# Side-chain swaps in a nanobody against a methyltransferase domain

The target is the methylated-DNA-[protein]-cysteine S-methyltransferase DNA binding domain-containing protein from Planctomycetota.

Target sequence: MASTRAAEVAEVLWELKRAGKVATYTAIARRAGFSAGANGRAMKACLKTIRRDWPHLQWWRAISDDKTVKAGGEQEGHLKEIGIEPSGDPQDGRASLIVEDEAVMNWEAAEETEAAELG

Starting nanobody binder, numbered sequentially: QVQLVESGGGSVQAGGSLRLSCAASGSVIHIKVYGWFRQAPGKEREGVAALITSSGTTYYANSVKGRFTVSLDNAKNTVYLQMNSLKPEDTALYYCAARFMNIKGYLNPDRYMYWGQGTQVTVSA

In silico complex, binder last:
């Protein structure tokens, strides 16, 4: 179960890296064909597996649905490097992210191009 | 991870046939789509054929439909491309590719995460 989901999430993360984009847990799970679960539990399990088994993929492109990260943590650092900044002071150890629309993956635009190619 | 190794390329006269093989190893149980692609000198890589592993459904580029057949031996984790009635314009470096999701874009090279190194096919007039 988790390994099959994790492989699909790994491919979604690969798509995000190629596009230079991020996506929420819910959006990634939907792309991969499952539900992220309560509080993103299924996605968190997938990301743990990906960090172990696909360590070269950019797990940090998956962001929680509330668009927060552990303040001062590893994920925040990675997101800053691609221009996604925290806003305001952390709340309960978590920083809110400023996520512009252009930073978020849009699979519909990519699929429109592919549909035209397939006819 | 997945490794893909192509074989079976070579030189043939127009009208001839070749059979390409692609052996997959590693995390192969997660592969949901295999694709064959080709790149001729001075051209962009293009989709040739694809196969969905669960259903056996296949897709072909219009330029090869009726001449090429993709197939899969699940026991050997090996995908094949049978190329008949070869034409000089089929000359290219042929690649095997694999992906973990069964989503549209079967002939779009940008949709494939894993690639082999390619095998050369040369068709003389």
């Amino acid at each position: 179960m988790a390994s099959t989901r994790a492989a699909e999430v790994a491919e979604v993360l690969w798509e995000l890296k190629r596009a230079g984009k991020v996506a929420t847990y819910t959006a990634i799970a939907r792309r991969a064909g499952f539900s992220a679960g309560a509080n993103g539990r299924a996605m968190k399990a997938c990301l743990k597996t990906i960090r172990r088994d696909w360590p070269h993929l950019q797990w940090w492109r998956a962001i929680s649905d509330d668009k927060t990260v552990k303040a001062g943590g590893e994920q925040e650092g990675h997101l800053k490097e691609i221009g996604i900044e925290p806003s305001g002071d952390p709340q309960d150890g978590r920083a809110s992210l400023i996520v512009e629309d252009e930073a978020v993956m849009n699979w519909e635009a990519a699929e429109e191009t592919e549909a035209a190619e397939l006819g | 991870q997945v490794q893909l190794v192509e074989s079976g390329g070579g030189s043939v006269q127009a009208g001839g046939s070749l059979r390409l093989s692609c052996a997959a190893s590693g995390s192969v149980i997660h592969i949901k789509v295999y694709g064959w692609f080709r790149q001729a000198p001075g051209k962009e890589r293009e989709g040739v054929a694809a196969l969905i592993t669960s259903s056996g459904t296949t897709y072909y580029a219009n330029s090869v439909k009726g001449r090429f057949t993709v197939s899969l031996d699940n026991a050997k984790n090996t995908v094949y491309l049978q190329m008949n009635s070869l034409k000089p314009e089929d000359t290219a470096l042929y690649y095997c590719a694999a992906r973990f999701m069964n989503i549209k874009g079967y002939l779009n090279p940008d949709r494939y995460m894993y690639w082999g190194q390619g095998t050369q096919v040369t068709v003389s007039a």

All structures here are computed rather than measured, so every effect on binding is a prediction.

## Round 1: Phe100Ala + Tyr112Arg

In the binder's CDR3 loop, Phe100 rests on target Ala7 and Glu11, while Tyr112 grazes target Trp14. Do these swaps leave binding better or worse than the baseline, the best design so far?

Prediction: Far worse. The variant finds no reliable placement. Losing a ring against the target helix may be responsible, but either swap could contribute.

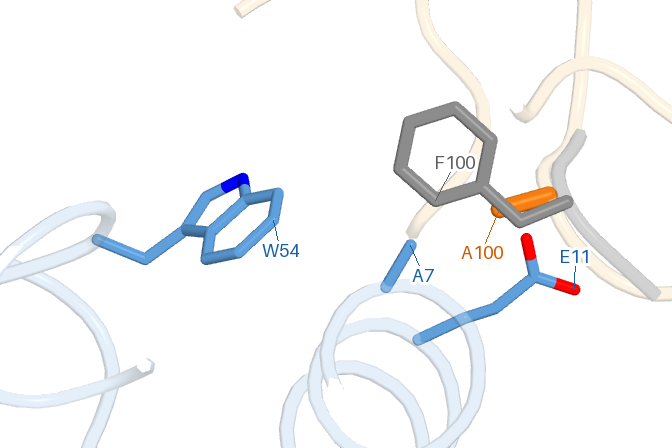
Phe100Ala is overlaid on the earlier pose near target Ala7, Glu11 and Trp54, with the old side chain gray, the new orange and target residues blue. These views use one predicted model apiece and draw its polar contacts as dashes; the description keeps to bonds found in a majority of the models.

## Round 2: His30Phe + Lys104Arg + Met113Pro

Binder His30, in CDR1, contacts target Ser3 and Ala7. In CDR3, Lys104 skims target Glu114, and Met113 lies against target Glu11 and Trp14. Is this variant a stronger binder?

Prediction: No, weaker. Phe30 adds target Ala2 and Thr4, Arg104 stays peripheral, and Pro113 keeps methionine's partners. However, binder Phe100 stops packing against target Glu11, and binder Tyr114 loses its hydrogen bond to target Trp54. Proline may distort the loop.

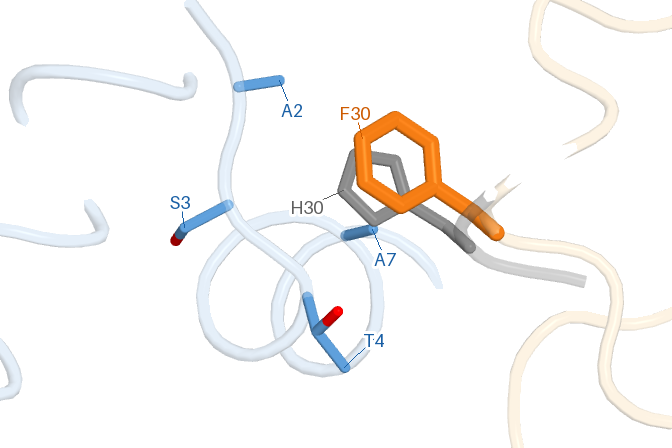
His30Phe is shown with target Ala2, Ser3, Thr4 and Ala7.

## Round 3: Met101Leu + Met113Ala

Binder Met101, in CDR3, nestles among target Glu8, Glu11, Val12 and Arg31, while Met113 covers target Glu11 and Trp14. Does replacing both reduce affinity?

Prediction: Yes, sharply. No dependable pose emerges. Alanine is probably too short to cover Trp14, though this round cannot separate the swaps.

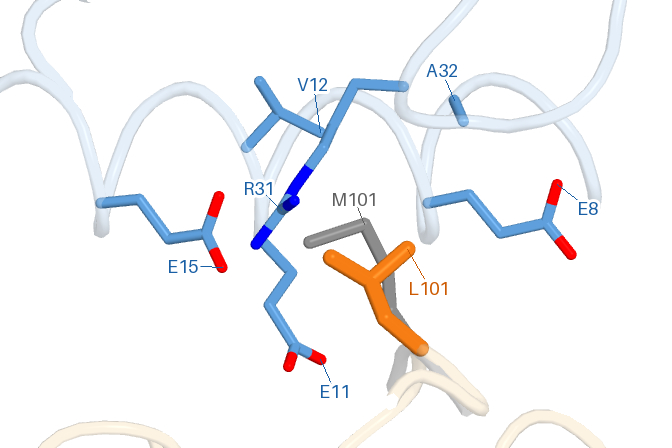
Met101Leu is shown with target Glu8, Glu11, Val12 and Arg31.

## Round 4: Phe100Leu + Asn108Ser + Tyr112Phe

Binder Phe100 and Tyr112 touch the target as in round 1, and Asn108, also in CDR3, hydrogen-bonds to target Glu114. Does binding get better or worse?

Prediction: Much worse. The complex is again uncertain, leaving no contacts to explain the loss. Conservative-looking swaps can still disturb a loop's shape.

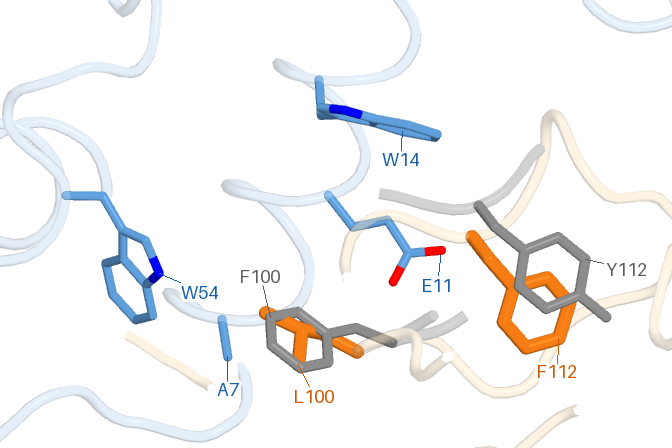
Phe100Leu + Tyr112Phe is shown with target Ala7, Glu11, Trp14 and Trp54.

## Round 5: His30Leu + Arg111Asn

Binder His30 meets target Ser3 and Ala7. Arg111, in CDR3, forms salt bridges with target Glu15 and Glu114 but sits near the positive target Arg31. Is this variant stronger?

Prediction: No, equivalent. Leu30 contacts target Thr4 and Ala7, while Asn111 only brushes target Glu11 and Trp14. Relief from repulsion may offset the lost bridges.

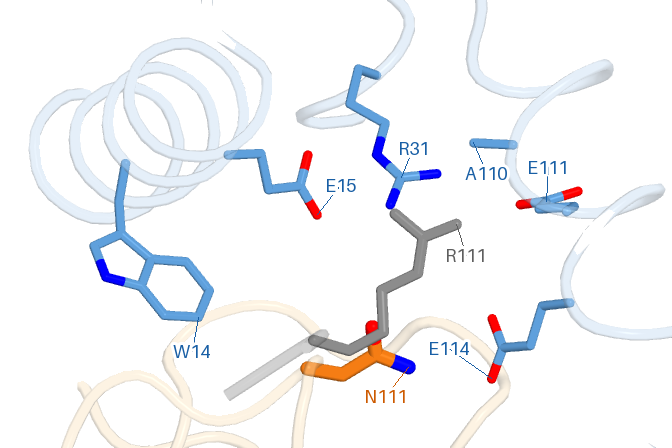
Arg111Asn is shown with target Trp14, Glu15, Arg31 and Glu114.

## Round 6: Met101Leu + Asp110Arg

Binder Met101 sits among target Glu8, Glu11, Val12 and Arg31. Asp110, in CDR3, forms a salt bridge with target Arg18. Do these swaps reduce affinity?

Prediction: No, they raise it, and both enter the baseline. Leu101 keeps Glu8, Glu11 and Val12. Arg110 makes a backbone hydrogen bond with Arg18, lies against target Glu114 and pairs with target Glu117, so positive charge may suit this acidic stretch. Leucine's acceptance here also casts suspicion on Met113Ala in round 3.

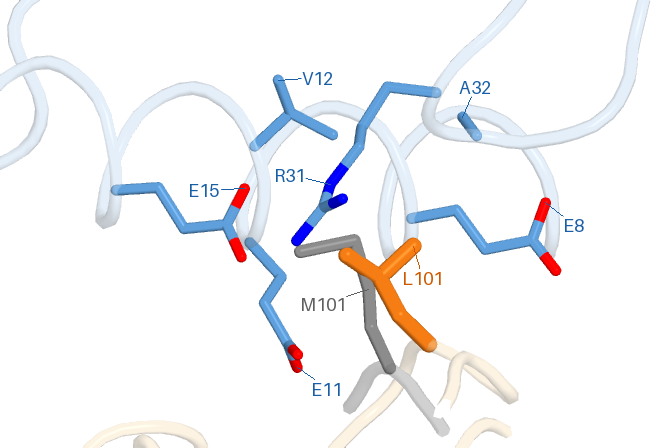
Met101Leu is shown with target Glu8, Glu11, Val12 and Arg31.

## Round 7: Phe100His + Ile103Arg + Asn108Lys

Binder Phe100 now contacts target Ala7, Glu11 and Trp54. Ile103, in CDR3, leans on target Arg31, and Asn108 hydrogen-bonds to target Glu114. Is binding better or worse after these swaps?

Prediction: Better, and all three carry forward. His100 retains Ala7 and Glu11, including a backbone hydrogen bond to the latter, while Lys108 hardly reaches Glu114. Arg103 hydrogen-bonds to the backbone of target Arg30 and Arg31, which may outweigh the nearby like charge. No swap can take sole credit.

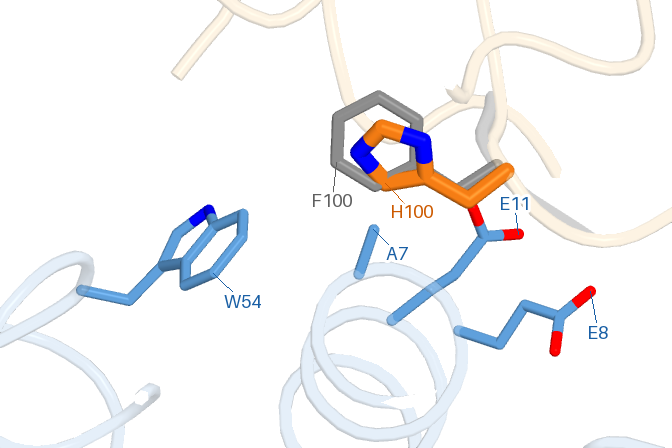
Phe100His is shown with target Ala7, Glu8, Glu11 and Trp54.

## Round 8: His100Asp + Tyr112Val

Binder His100 rests on target Ala7 and Glu11, and Tyr112 lightly touches target Trp14. Is this variant a stronger binder?

Prediction: No, far weaker. It has no trustworthy pose. Aspartate beside Glu11 would plausibly be repelled. Yet rounds 1, 4 and 8 all alter both binder positions, so Tyr112 may matter too, perhaps by supporting the loop.

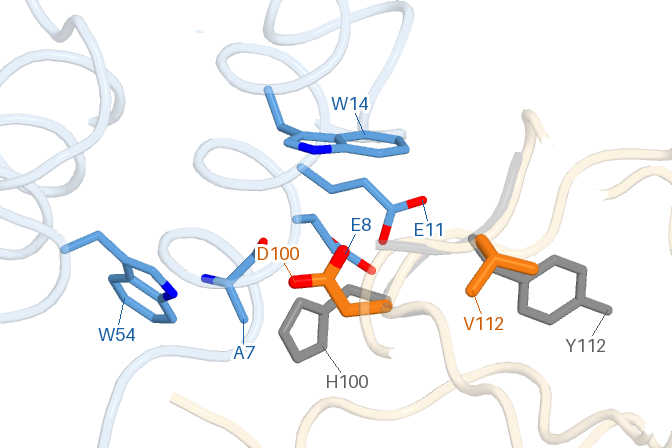
His100Asp + Tyr112Val is overlaid on the earlier pose near target Ala7, Glu11 and Trp14.

## Round 9: Arg99Ala + Met113Phe

Binder Arg99, in CDR3, forms a salt bridge with target Glu11, and Met113 contacts target Glu11 and Trp14. Does replacing them reduce affinity?

Prediction: Yes, greatly. Ala99 scarcely reaches Glu11, while Phe113 keeps methionine's partners and adds target Ala10. The missing salt bridge is a likely cause, although the bulkier ring may also fit poorly.

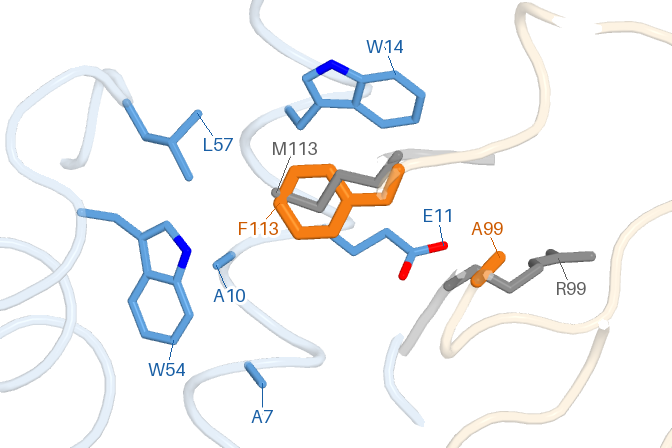
Arg99Ala + Met113Phe is shown with target Ala10, Glu11 and Trp14.

## Round 10: Ser27His + Ile29Ala + Arg111Lys

In the binder's CDR1, Ser27 has no lasting contact and Ile29 touches target Met1. Arg111 now pairs with target Glu111. Does binding get better or worse?

Prediction: Neither; it looks about equal. His27 reaches target Asp53 and Trp54, Ala29 loses contact, and Lys111 bridges to target Glu111 and Glu114. Gains and losses may cancel.

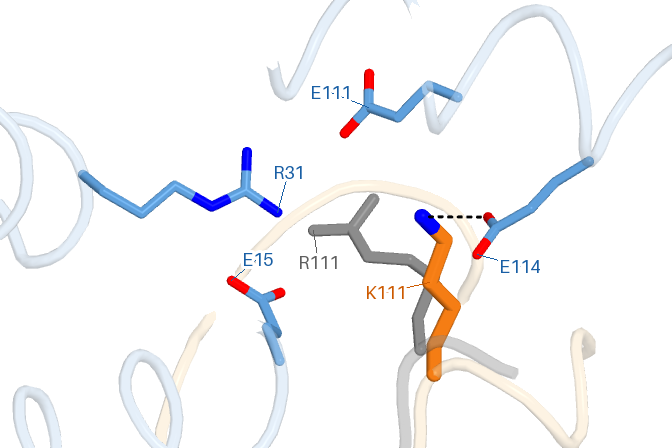
Arg111Lys is shown with target Arg31, Glu111 and Glu114.

## Round 11: His30Gln + Arg111Asn

Binder His30 contacts target Ala2, Ser3, Thr4 and Ala7, hydrogen-bonding to Ala2 and Thr4. Binder Arg111 pairs with target Glu111. Is this variant stronger?

Prediction: No, comparable. Gln30 keeps Thr4 and Ala7 and hydrogen-bonds to Ser3's backbone. Asn111 makes only glancing contacts. As in round 5, neither original side chain appears essential.

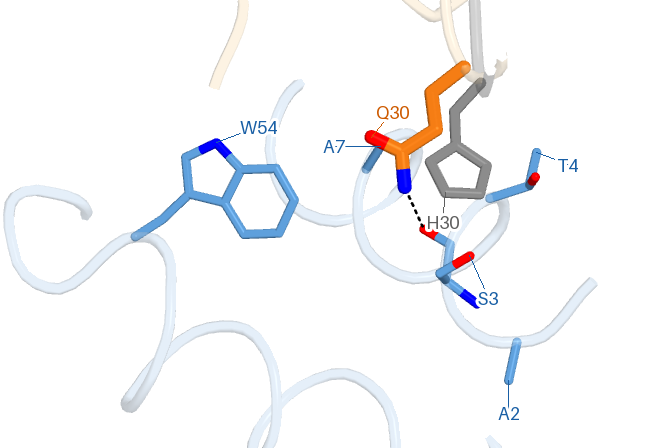
His30Gln is shown with target Ala2, Ser3, Thr4 and Ala7.

## Round 12: Arg110Asp + Arg111Glu

Binder Arg110 contacts target Arg18 and Glu114, while Arg111 pairs with target Glu111. Does reversing both charges reduce affinity?

Prediction: Yes, it does. Asp110 keeps only the backbone bond with Arg18, and binder Glu111 sits near target Glu15 and Glu114. Repulsion between these acids probably contributes.

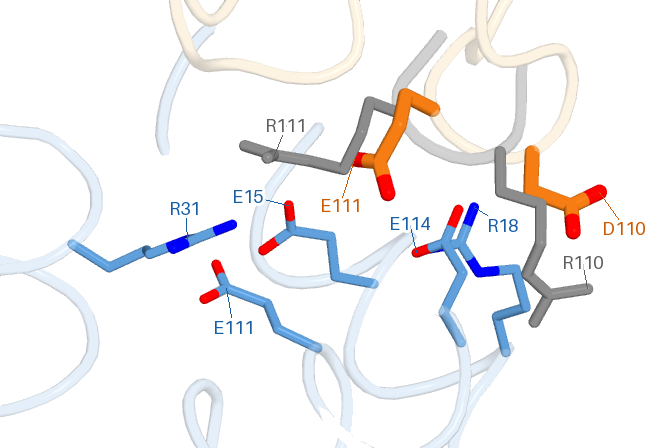
Arg110Asp + Arg111Glu is shown with target Glu15, Arg18, Glu111 and Glu114.

## Round 13: Leu101Arg + Arg103Ile + Arg110Asp

Binder Leu101 contacts target Glu8, Glu11, Val12 and Ala32. Arg103 bonds to the backbone of target Arg30 and Arg31, and Arg110 meets target Arg18 and Glu114. Is binding better or worse afterward?

Prediction: Worse. Arg101 gains salt bridges with target Glu11 and Glu15 but approaches the positive Arg31. Ile103 loses contact, and Asp110 leaves Glu114. Undoing two accepted swaps may cost more than the bridges supply.

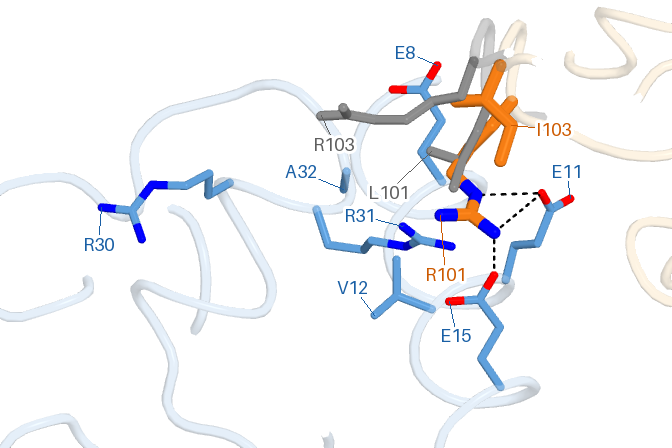
Leu101Arg + Arg103Ile is shown with target Glu11, Glu15, Arg30 and Arg31.

## Round 14: Ser27His + His30Ala

Binder Ser27 has no stable partner, while His30 touches target Ala2, Ser3, Thr4 and Ala7. Is this variant a stronger binder?

Prediction: Yes, stronger, and it becomes the baseline. His27 lies against target Trp54, Ala30 touches only Thr4, and binder Gln1 trades a hydrogen bond with target Asp53 for one with His56. Ring packing may help, but His27 brings no net gain in round 10, so the contacts explain this only partly.

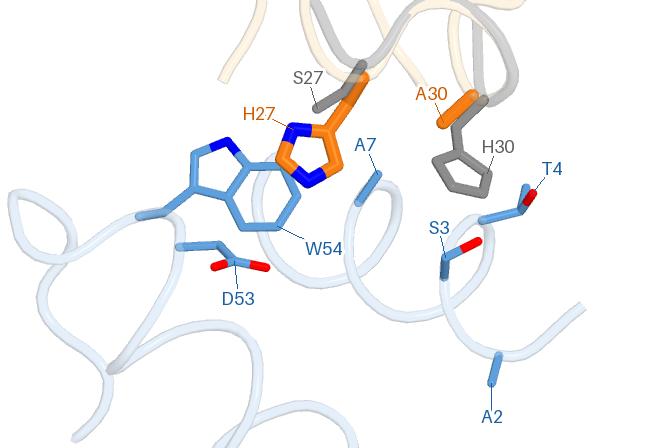
Ser27His + His30Ala is shown with target Thr4, Ala7, Asp53 and Trp54.

## Round 15: His100Trp + Arg111Ile

Binder His100 rests on target Ala7 and Glu11, and Arg111 bridges to target Glu111 and Glu114. Do these swaps reduce affinity?

Prediction: Yes, substantially. Trp100 adds target Ala10 and Trp54, but Ile111 forfeits the bridges, and binder Tyr114 loses its bond to Trp54. Since asparagine is tolerated at 111, crowding by tryptophan is plausible, though isoleucine may also be unsuitable.

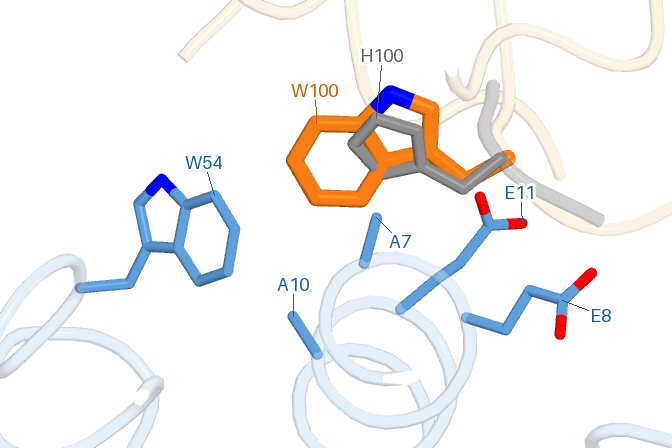
His100Trp is shown with target Ala7, Ala10, Glu11 and Trp54.

## What this target wants from a binder

The best design comes from round 14 and is predicted to bind far better than the start, with a confidently modeled interface. It carries Ser27His + His30Ala + Phe100His + Met101Leu + Ile103Arg + Asn108Lys + Asp110Arg.

Final sequence: QVQLVESGGGSVQAGGSLRLSCAASGHVIAIKVYGWFRQAPGKEREGVAALITSSGTTYYANSVKGRFTVSLDNAKNTVYLQMNSLKPEDTALYYCAARHLNRKGYLKPRRYMYWGQGTQVTVSA

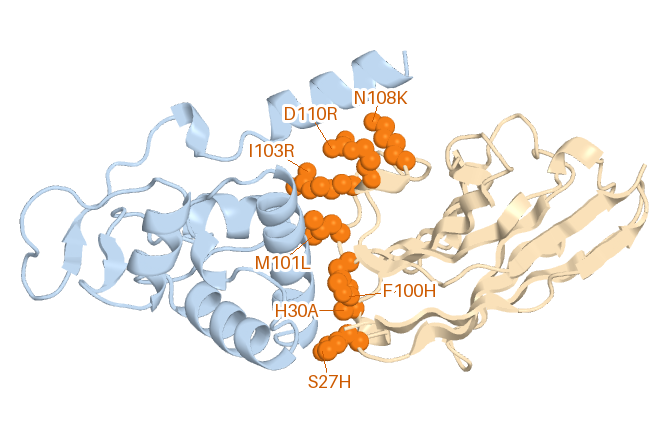
The final complex shows the target in pale blue, the binder in pale orange and side chains that differ from the start as orange spheres.

The predictions favor a CDR3 gathered around target Glu11, with binder Arg99 supplying a salt bridge, a modest ring at 100, leucine at 101, and methionine at 113 also covering target Trp14. Nearby, binder Lys32 pairs with target Glu8, while binder Gln1, His27 and Tyr114 meet target Trp54.

They also favor binder Arg103 reaching the backbone of target Arg31, and positive or neutral polar side chains facing the target's acidic tail: lysine at binder position 108, arginine at 110, and arginine, lysine or asparagine at 111. Binder position 30 appears permissive, and alanine suffices.

The predictions discourage acids at binder positions 100, 110 and 111, tryptophan or ringless side chains at 100, and replacing Arg99, Tyr112 or Met113. Because every round combines swaps, these preferences remain inferences.